# A minibinder against a FeoA-like domain

The starting design is a 94-residue minibinder that sits on its target by way of a helix and the edge of a β-sheet. The target is a ferrous iron transporter FeoA-like domain-containing protein from a Planctomycetota bacterium. All structures and binding effects described here are computed rather than measured.

Target sequence: MSPSEPSLATLALNHRGIVREVVGNGAAADRLRELGLTRGTSVELLRQAPFGGPMIFSLRGYQLCLRPTEAAKVLVGLSTSPQ

Starting binder sequence: SEELEEELEEMFELAEEQIDDGIEGPLSVVVTYSGGVVVIVLVAENEEGKEKVVKIIMDAEDEDELEEIARIVARLVERLKSRKKVRVEEVKKD

Modelled complex:
Amino acid sequence: MSPSEPSLATLALNHRGIVREVVGNGAAADRLRELGLTRGTSVELLRQAPFGGPMIFSLRGYQLCLRPTEAAKVLVGLSTSPQ
Amino acid sequence: SEELEEELEEMFELAEEQIDDGIEGPLSVVVTYSGGVVVIVLVAENEEGKEKVVKIIMDAEDEDELEEIARIVARLVERLKSRKKVRVEEVKKD
């Protein structure tokens, strides 16, 4: 996996990404997929704690808090529009 | 570690900001440990009867980190209980 690919960890505040895939085959990746991070899901970054801290995202109907290391597992196609 | 504790505190603070403190009903907290993954689900109901759900997911690097996360989470949940009416459930899976 290329470290330069867009992921949830690279979203800007209040920007959306559309999930392409969750990388990896471990328990954490499986859990993320089970919780709805599947191809086509729209995800918005709502807030991030300072200094590269935890991130909170909005999925339809739910919010999800991840560290950047977990967020990096979720690859996205980026949106440059608030819509 | 102090770094992990600060990180978890920040995650709980972010989650609490999404949960309206003006909600008078109980906050449900479910903590699940499975396969080195910790999932914390916070659920509250707002004034209109709509559920607010926030999930925190962490991957522990090894068994020692998992135990440390569990201790920190327990303390943070106890602090949350001192400020709110909280119902707690803990689930461990092999």

The binder's third strand pairs with a target strand, with backbone hydrogen bonds from binder Val53, Lys55 and Ile57 to target Gln63 and Cys65. On one side, the binder's sheet meets the target helix bearing Ala28, Arg31 and Leu35. On the other, the binder's first helix covers target Pro54 and Ile56, with binder Glu7 and Glu17 forming salt bridges to target Arg67 and Arg47, respectively. All mutations are in the binder.

## Glu10Met/Met58Tyr

With Glu10Met/Met58Tyr, predicted binding stays about level with the starting design. Met10, in the helix, keeps contact with target Pro54 but leaves Ala49. Tyr58, in the pairing strand, adds a hydrogen bond to target Arg67, which methionine only rests against. The exchange brings no net gain and is not kept.

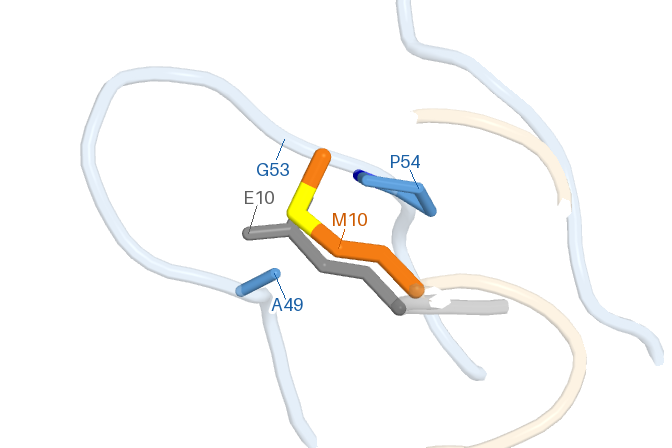
Glu10Met beside target Ala49, Gly53 and Pro54, with the old side chain gray, the new one orange and target residues blue. Throughout, dashed lines are the polar contacts of just the one model drawn; the text goes by what most predictions agree on, which may be fewer bonds.

## Ile57Lys/Met58Phe

Judged against the best design so far, Ile57Lys/Met58Phe confers little change in modelled binding. Lys57 retains isoleucine's contacts with target Leu35 and Leu66, leaves Leu64, and reaches Ala28, Arg31 and Leu32, while forming a salt bridge with Glu70. Phe58 lies against target Arg67 as methionine does. Lysine's hydrocarbon stem may explain why it is tolerated among leucines. Neither mutation is retained.

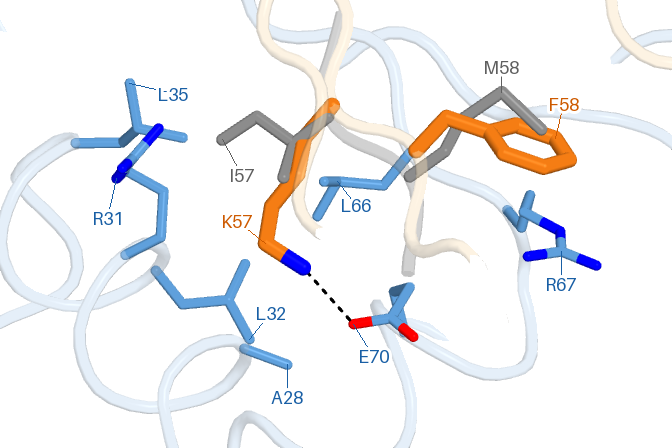
Ile57Lys/Met58Phe with target Arg31, Leu32, Leu35, Leu66, Arg67 and Glu70.

## Val39Gln/Met58Asn

Once Val39Gln/Met58Asn is introduced, the predicted interaction weakens. Gln39, in the second strand, replaces nonpolar contact with target Arg31 by a hydrogen bond. The short Asn58 only grazes target Arg67, and binder Asp59 loses its backbone hydrogen bond to that residue. A looser hold on the arginine may contribute, although either mutation could be responsible. Both are discarded.

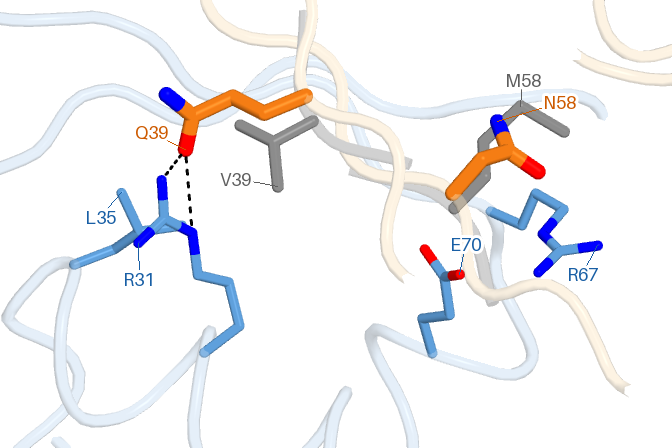
Val39Gln/Met58Asn with target Arg31, Leu35, Arg67 and Glu70.

## Val39Ala/Asp59Gly

For Val39Ala/Asp59Gly, computed binding stays put. Ala39 scarcely reaches target Arg31. Gly59, at the end of the pairing strand, gives up contact with target Ala28 and a salt bridge with Lys73, but keeps the backbone hydrogen bonds to Arg67 and Glu70. Both original side chains appear dispensable, though removing them gains nothing and they stay.

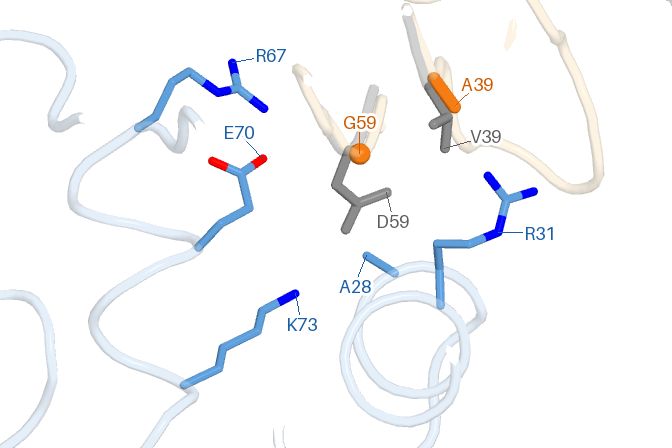
Val39Ala/Asp59Gly with target Ala28, Arg31, Arg67, Glu70 and Lys73.

## Glu17Gly/Lys55Ala

What happens to predicted binding with Glu17Gly/Lys55Ala is that it holds steady. Gly17 loses the salt bridge to target Arg47. Ala55 no longer touches target Leu35 or Tyr62, yet its backbone still pairs with Gln63 and Cys65. Position 55 therefore seems to contribute mainly through its backbone. The starting design remains the best so far.

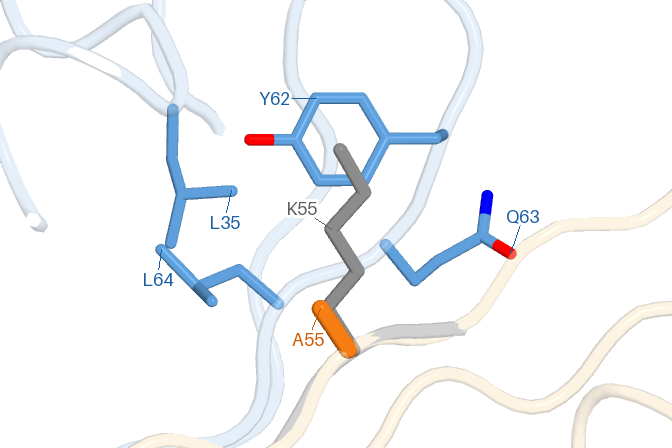
Lys55Ala with target Leu35, Tyr62, Gln63 and Leu64.

## Glu17Gln/Gln18Lys

Against the best design so far, Glu17Gln/Gln18Lys is predicted to make little difference. Neutral Gln17 only brushes target Arg47, again suggesting that this salt bridge is expendable. Lys18, late in the helix, stays beside target Gln63 and trades Ile56 for Leu46. Like glutamine, it offers a flexible stem with a polar tip. The pair is not carried forward.

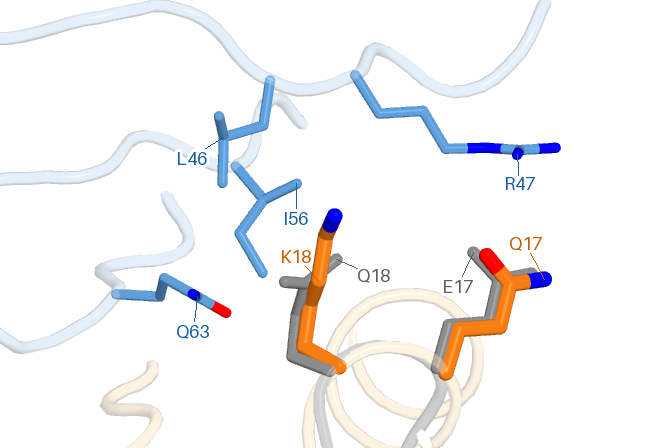
Glu17Gln/Gln18Lys with target Leu46, Arg47, Ile56 and Gln63.

## Leu14Glu/Gly35Asn

Once Leu14Glu/Gly35Asn is introduced, the modelled interaction weakens sharply. Leu14 lies against target Arg47 and Pro54; Glu14 gains a salt bridge with the arginine and touches Ile56, but leaves the proline. Binder position 35, in a loop, hardly meets target Ala27 before or after. Placing a charge on a largely nonpolar patch is a plausible cost, although losing the loop glycine's flexibility may also matter. Both mutations are dropped.

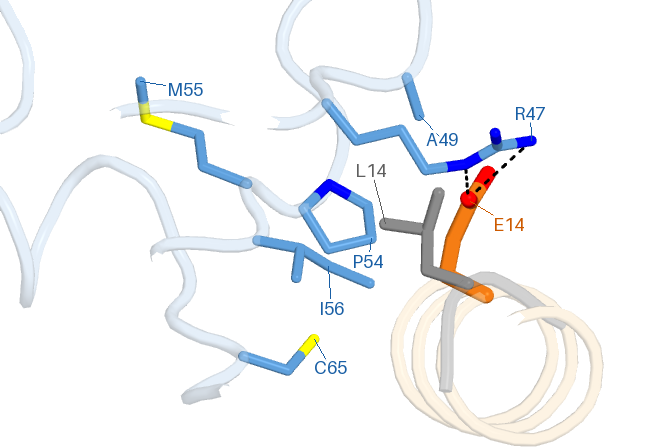
Leu14Glu with target Arg47, Ala49, Pro54 and Ile56.

## Leu14Phe/Ile56His

For Leu14Phe/Ile56His, predicted binding goes down. Phe14 keeps target Arg47 and reaches Ile56 and Gln63, but it too leaves Pro54. Binder His56 preserves contact with target Cys65, adds a hydrogen bond to its backbone and touches Leu66. Meanwhile, binder Met11 loses target Pro54 and Leu66. The rings may disturb the seating of the helix, and neither is kept.

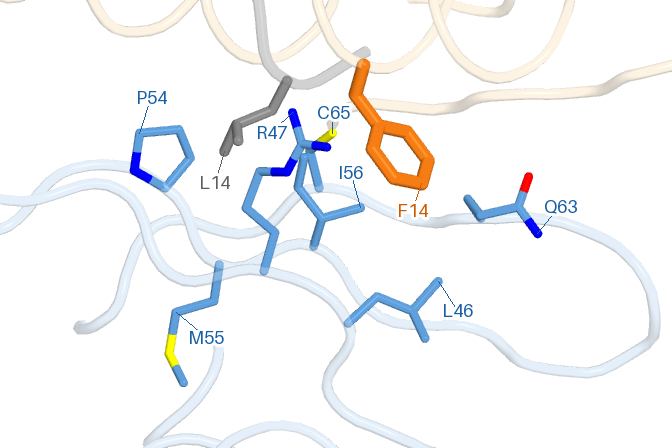
Leu14Phe with target Arg47, Pro54, Ile56 and Gln63.

## Thr32Ile/Met58Gln

What happens to predicted binding with Thr32Ile/Met58Gln is that it goes up. Binder position 32, in the first strand, has no lasting target contact either way. Gln58 replaces nonpolar contact with target Arg67 by a hydrogen bond. Elsewhere, binder Leu14 gains target Ala49 and Met55 and binder Gln18 bonds to target Arg47, while binder Val37 leaves target Ala27 and Ala28.

Glutamine may have a reach that asparagine lacks, but Tyr58 also bonds to the arginine without a net gain. Ile32, which suits a β-strand, could help indirectly. The pair becomes the best design so far.

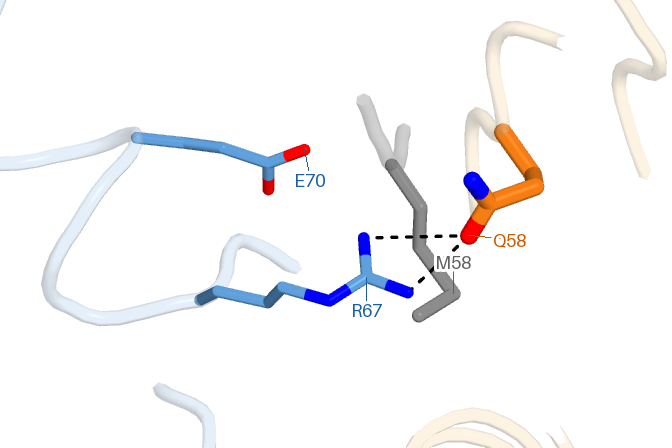
Met58Gln with target Arg67 and Glu70.

## Glu17Lys/Gln18Ile

Judged against this new best design, Glu17Lys/Gln18Ile confers diminished predicted binding. Lys17 puts a positive charge against target Arg47 in place of a salt bridge, and binder Asp21 loses its own bridge to that arginine. Ile18 touches target Leu46, Arg47 and Ile56 but cannot make glutamine's hydrogen bonds to Arg47 and Gln63. Repulsion and lost polar contacts could both contribute, and the pair is set aside.

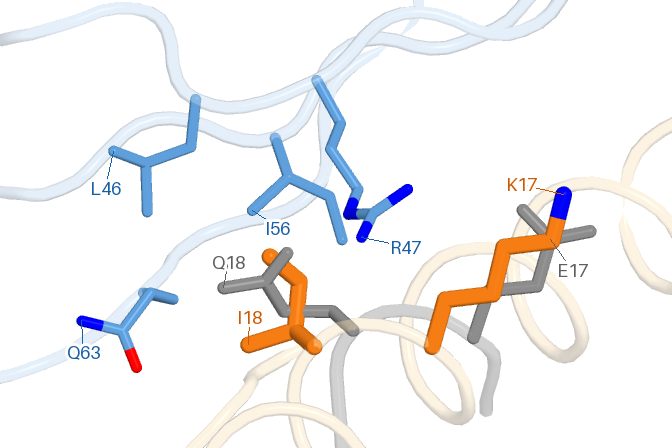
Glu17Lys/Gln18Ile with target Leu46, Arg47, Ile56 and Gln63.

## Met11Leu/Asp21Lys

Once Met11Leu/Asp21Lys is introduced, the computed interaction weakens. Leu11 retains target Pro54, Cys65 and Arg67, but misses Leu66, which the longer methionine reaches. In the loop after the helix, Lys21 turns a salt bridge with target Arg47 into an encounter between like charges. Either change could account for the decline, and neither is adopted.

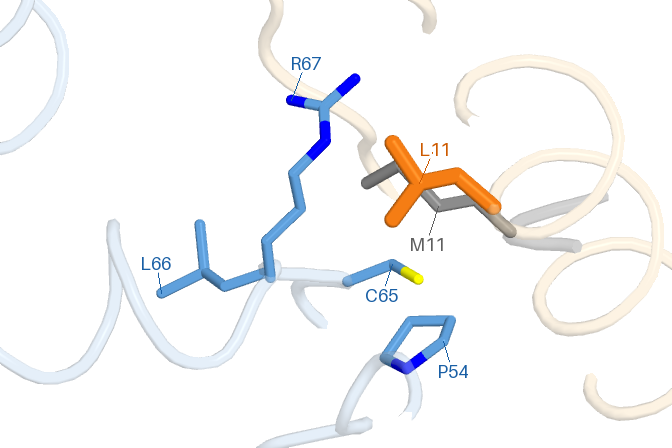
Met11Leu with target Pro54, Cys65, Leu66 and Arg67.

## Gln18Arg/Ile57Phe

For Gln18Arg/Ile57Phe, predicted binding goes up. Arg18 keeps contact with target Ile56 and the hydrogen bond to Gln63, though not the one to Arg47. In the preceding best design, Ile57 touches only target Arg31 and Leu35. Phe57 adds Ala28, Leu32, Leu66 and Glu70, and its backbone bonds to Cys65.

The ring plausibly fills the hydrophobic space between the target's helix and strand; Lys57 reaches similar residues but brings a charge. The gain comes despite binder Asp21 losing its salt bridge and binder Asp59 lying near the like-charged target Glu70. Both mutations join the best design so far.

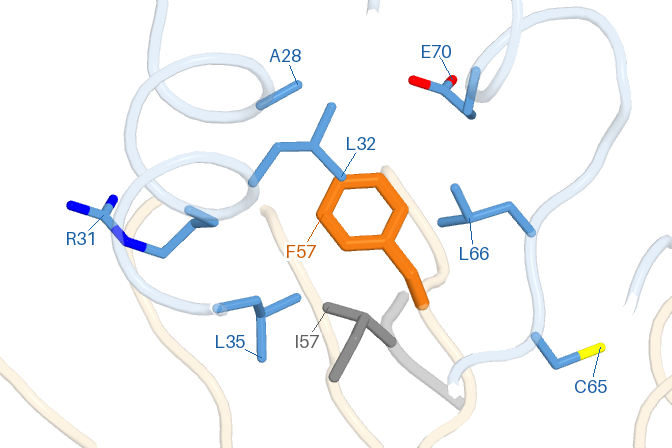
Ile57Phe with target Ala28, Arg31, Leu32, Leu35, Leu66 and Glu70.

## Arg18Gln/Gly22Glu

With Arg18Gln/Gly22Glu, modelled binding stays about the same. The restored Gln18 hydrogen-bonds to target Arg47 as well as Gln63, while binder loop position 22 makes no persistent target contact as either residue. Since arginine can be removed without evident cost, Phe57 is probably the main source of the preceding gain. The best design so far keeps Arg18 and Gly22.

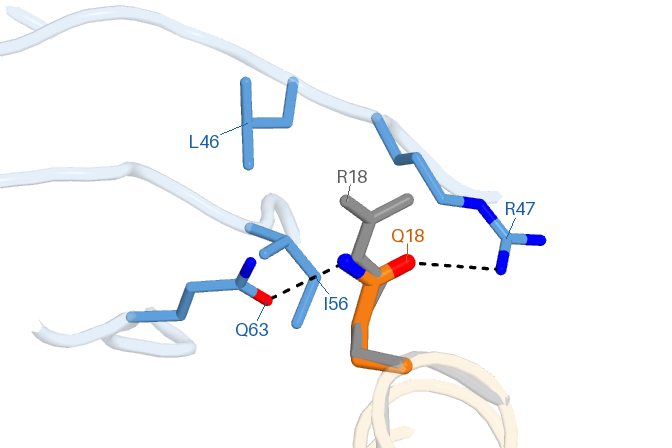
Arg18Gln with target Leu46, Arg47, Ile56 and Gln63.

## Ala15Ser/Val53Ile

Relative to the best design so far, Ala15Ser/Val53Ile confers essentially no change in predicted binding. Ser15, in the helix, remains at the fringe of target Ile56, as alanine is. Ile53 reproduces valine's contact with target Tyr62 and its backbone bond to Gln63. These conservative mutations seem to be tolerated, but are not retained.

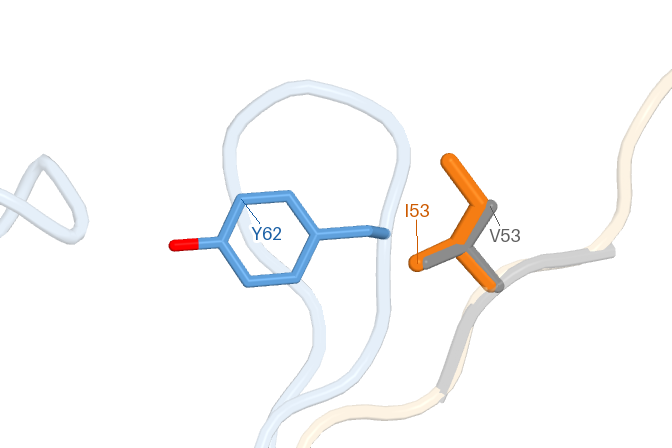
Val53Ile beside target Tyr62.

## Glu17Tyr/Arg18Leu

Once Glu17Tyr/Arg18Leu is introduced, the predicted interaction weakens greatly. Tyr17 leans on target Arg47 without a salt bridge. Leu18 keeps target Ile56 but loses Gln63 and its hydrogen bond. Because Gly17 and Gln17 are tolerated, the missing bridge is unlikely to be the whole explanation. As with Ile18, a nonpolar side chain may suit this site poorly, though tyrosine could add its own cost. The pair is discarded.

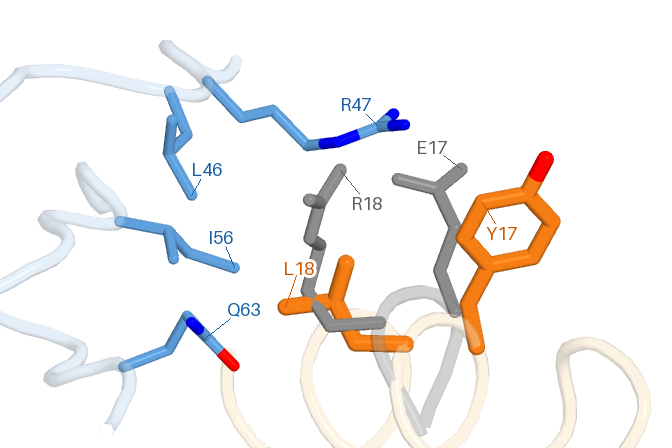
Glu17Tyr/Arg18Leu with target Leu46, Arg47, Ile56 and Gln63.

## Glu17Tyr/Phe57Leu

For Glu17Tyr/Phe57Leu, computed binding goes down. Tyr17 again forfeits the salt bridge and here only skims target Arg47. Leu57 retains the backbone pairing and target Arg31, Leu32 and Glu70, but loses Ala28, Leu35 and Leu66. This fits a preference for the larger ring, although the tyrosine prevents a clean attribution. Neither mutation is kept.

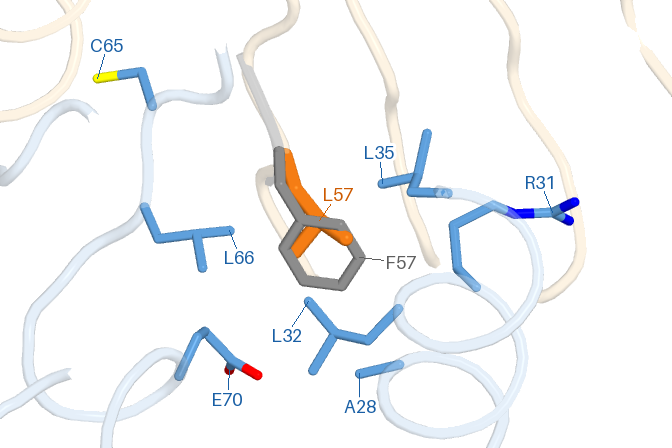
Phe57Leu with target Ala28, Arg31, Leu32, Leu35, Leu66 and Glu70.

## The final design and what the target wants

The best design overall carries Gln18Arg/Thr32Ile/Ile57Phe/Met58Gln. It is predicted to bind better than the starting design, and its interface is modelled with confidence.

Final binder sequence: SEELEEELEEMFELAEERIDDGIEGPLSVVVIYSGGVVVIVLVAENEEGKEKVVKIFQDAEDEDELEEIARIVARLVERLKSRKKVRVEEVKKD

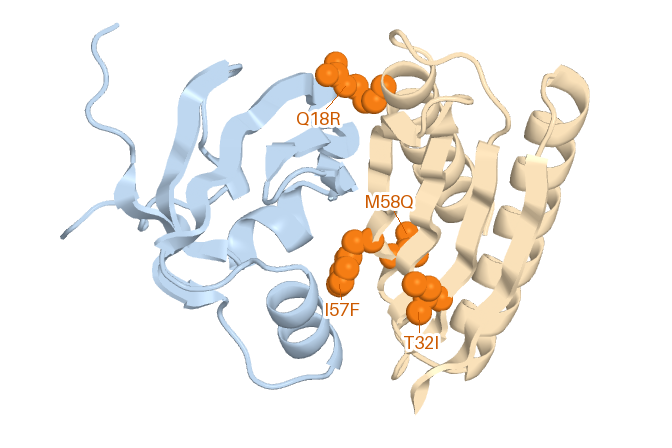
The final complex, with the target pale blue, the binder pale orange and the side chains that differ from the start as orange spheres.

The predictions favor a binder strand that pairs with target Gln63 and Cys65 through the backbones of positions 53, 55 and 57. Position 57 appears best served by an aromatic side chain among target Leu32, Leu35 and Leu66. Glutamine at 58, facing target Arg67, is favored in company with binder Ile32.

On the helix, the predictions favor keeping Met11 and Leu14 over target Pro54, and a long, polar-tipped residue at 18 near target Gln63. The side chains at binder positions 39, 55 and 59 can be trimmed with little predicted cost, as can Glu17.

Because every design combines mutations, the cautions are provisional. The predictions argue against a charge or a ring at binder position 14, aliphatic residues at 18, tyrosine at 17, asparagine at 58, and lysine at 17 or 21 beside target Arg47.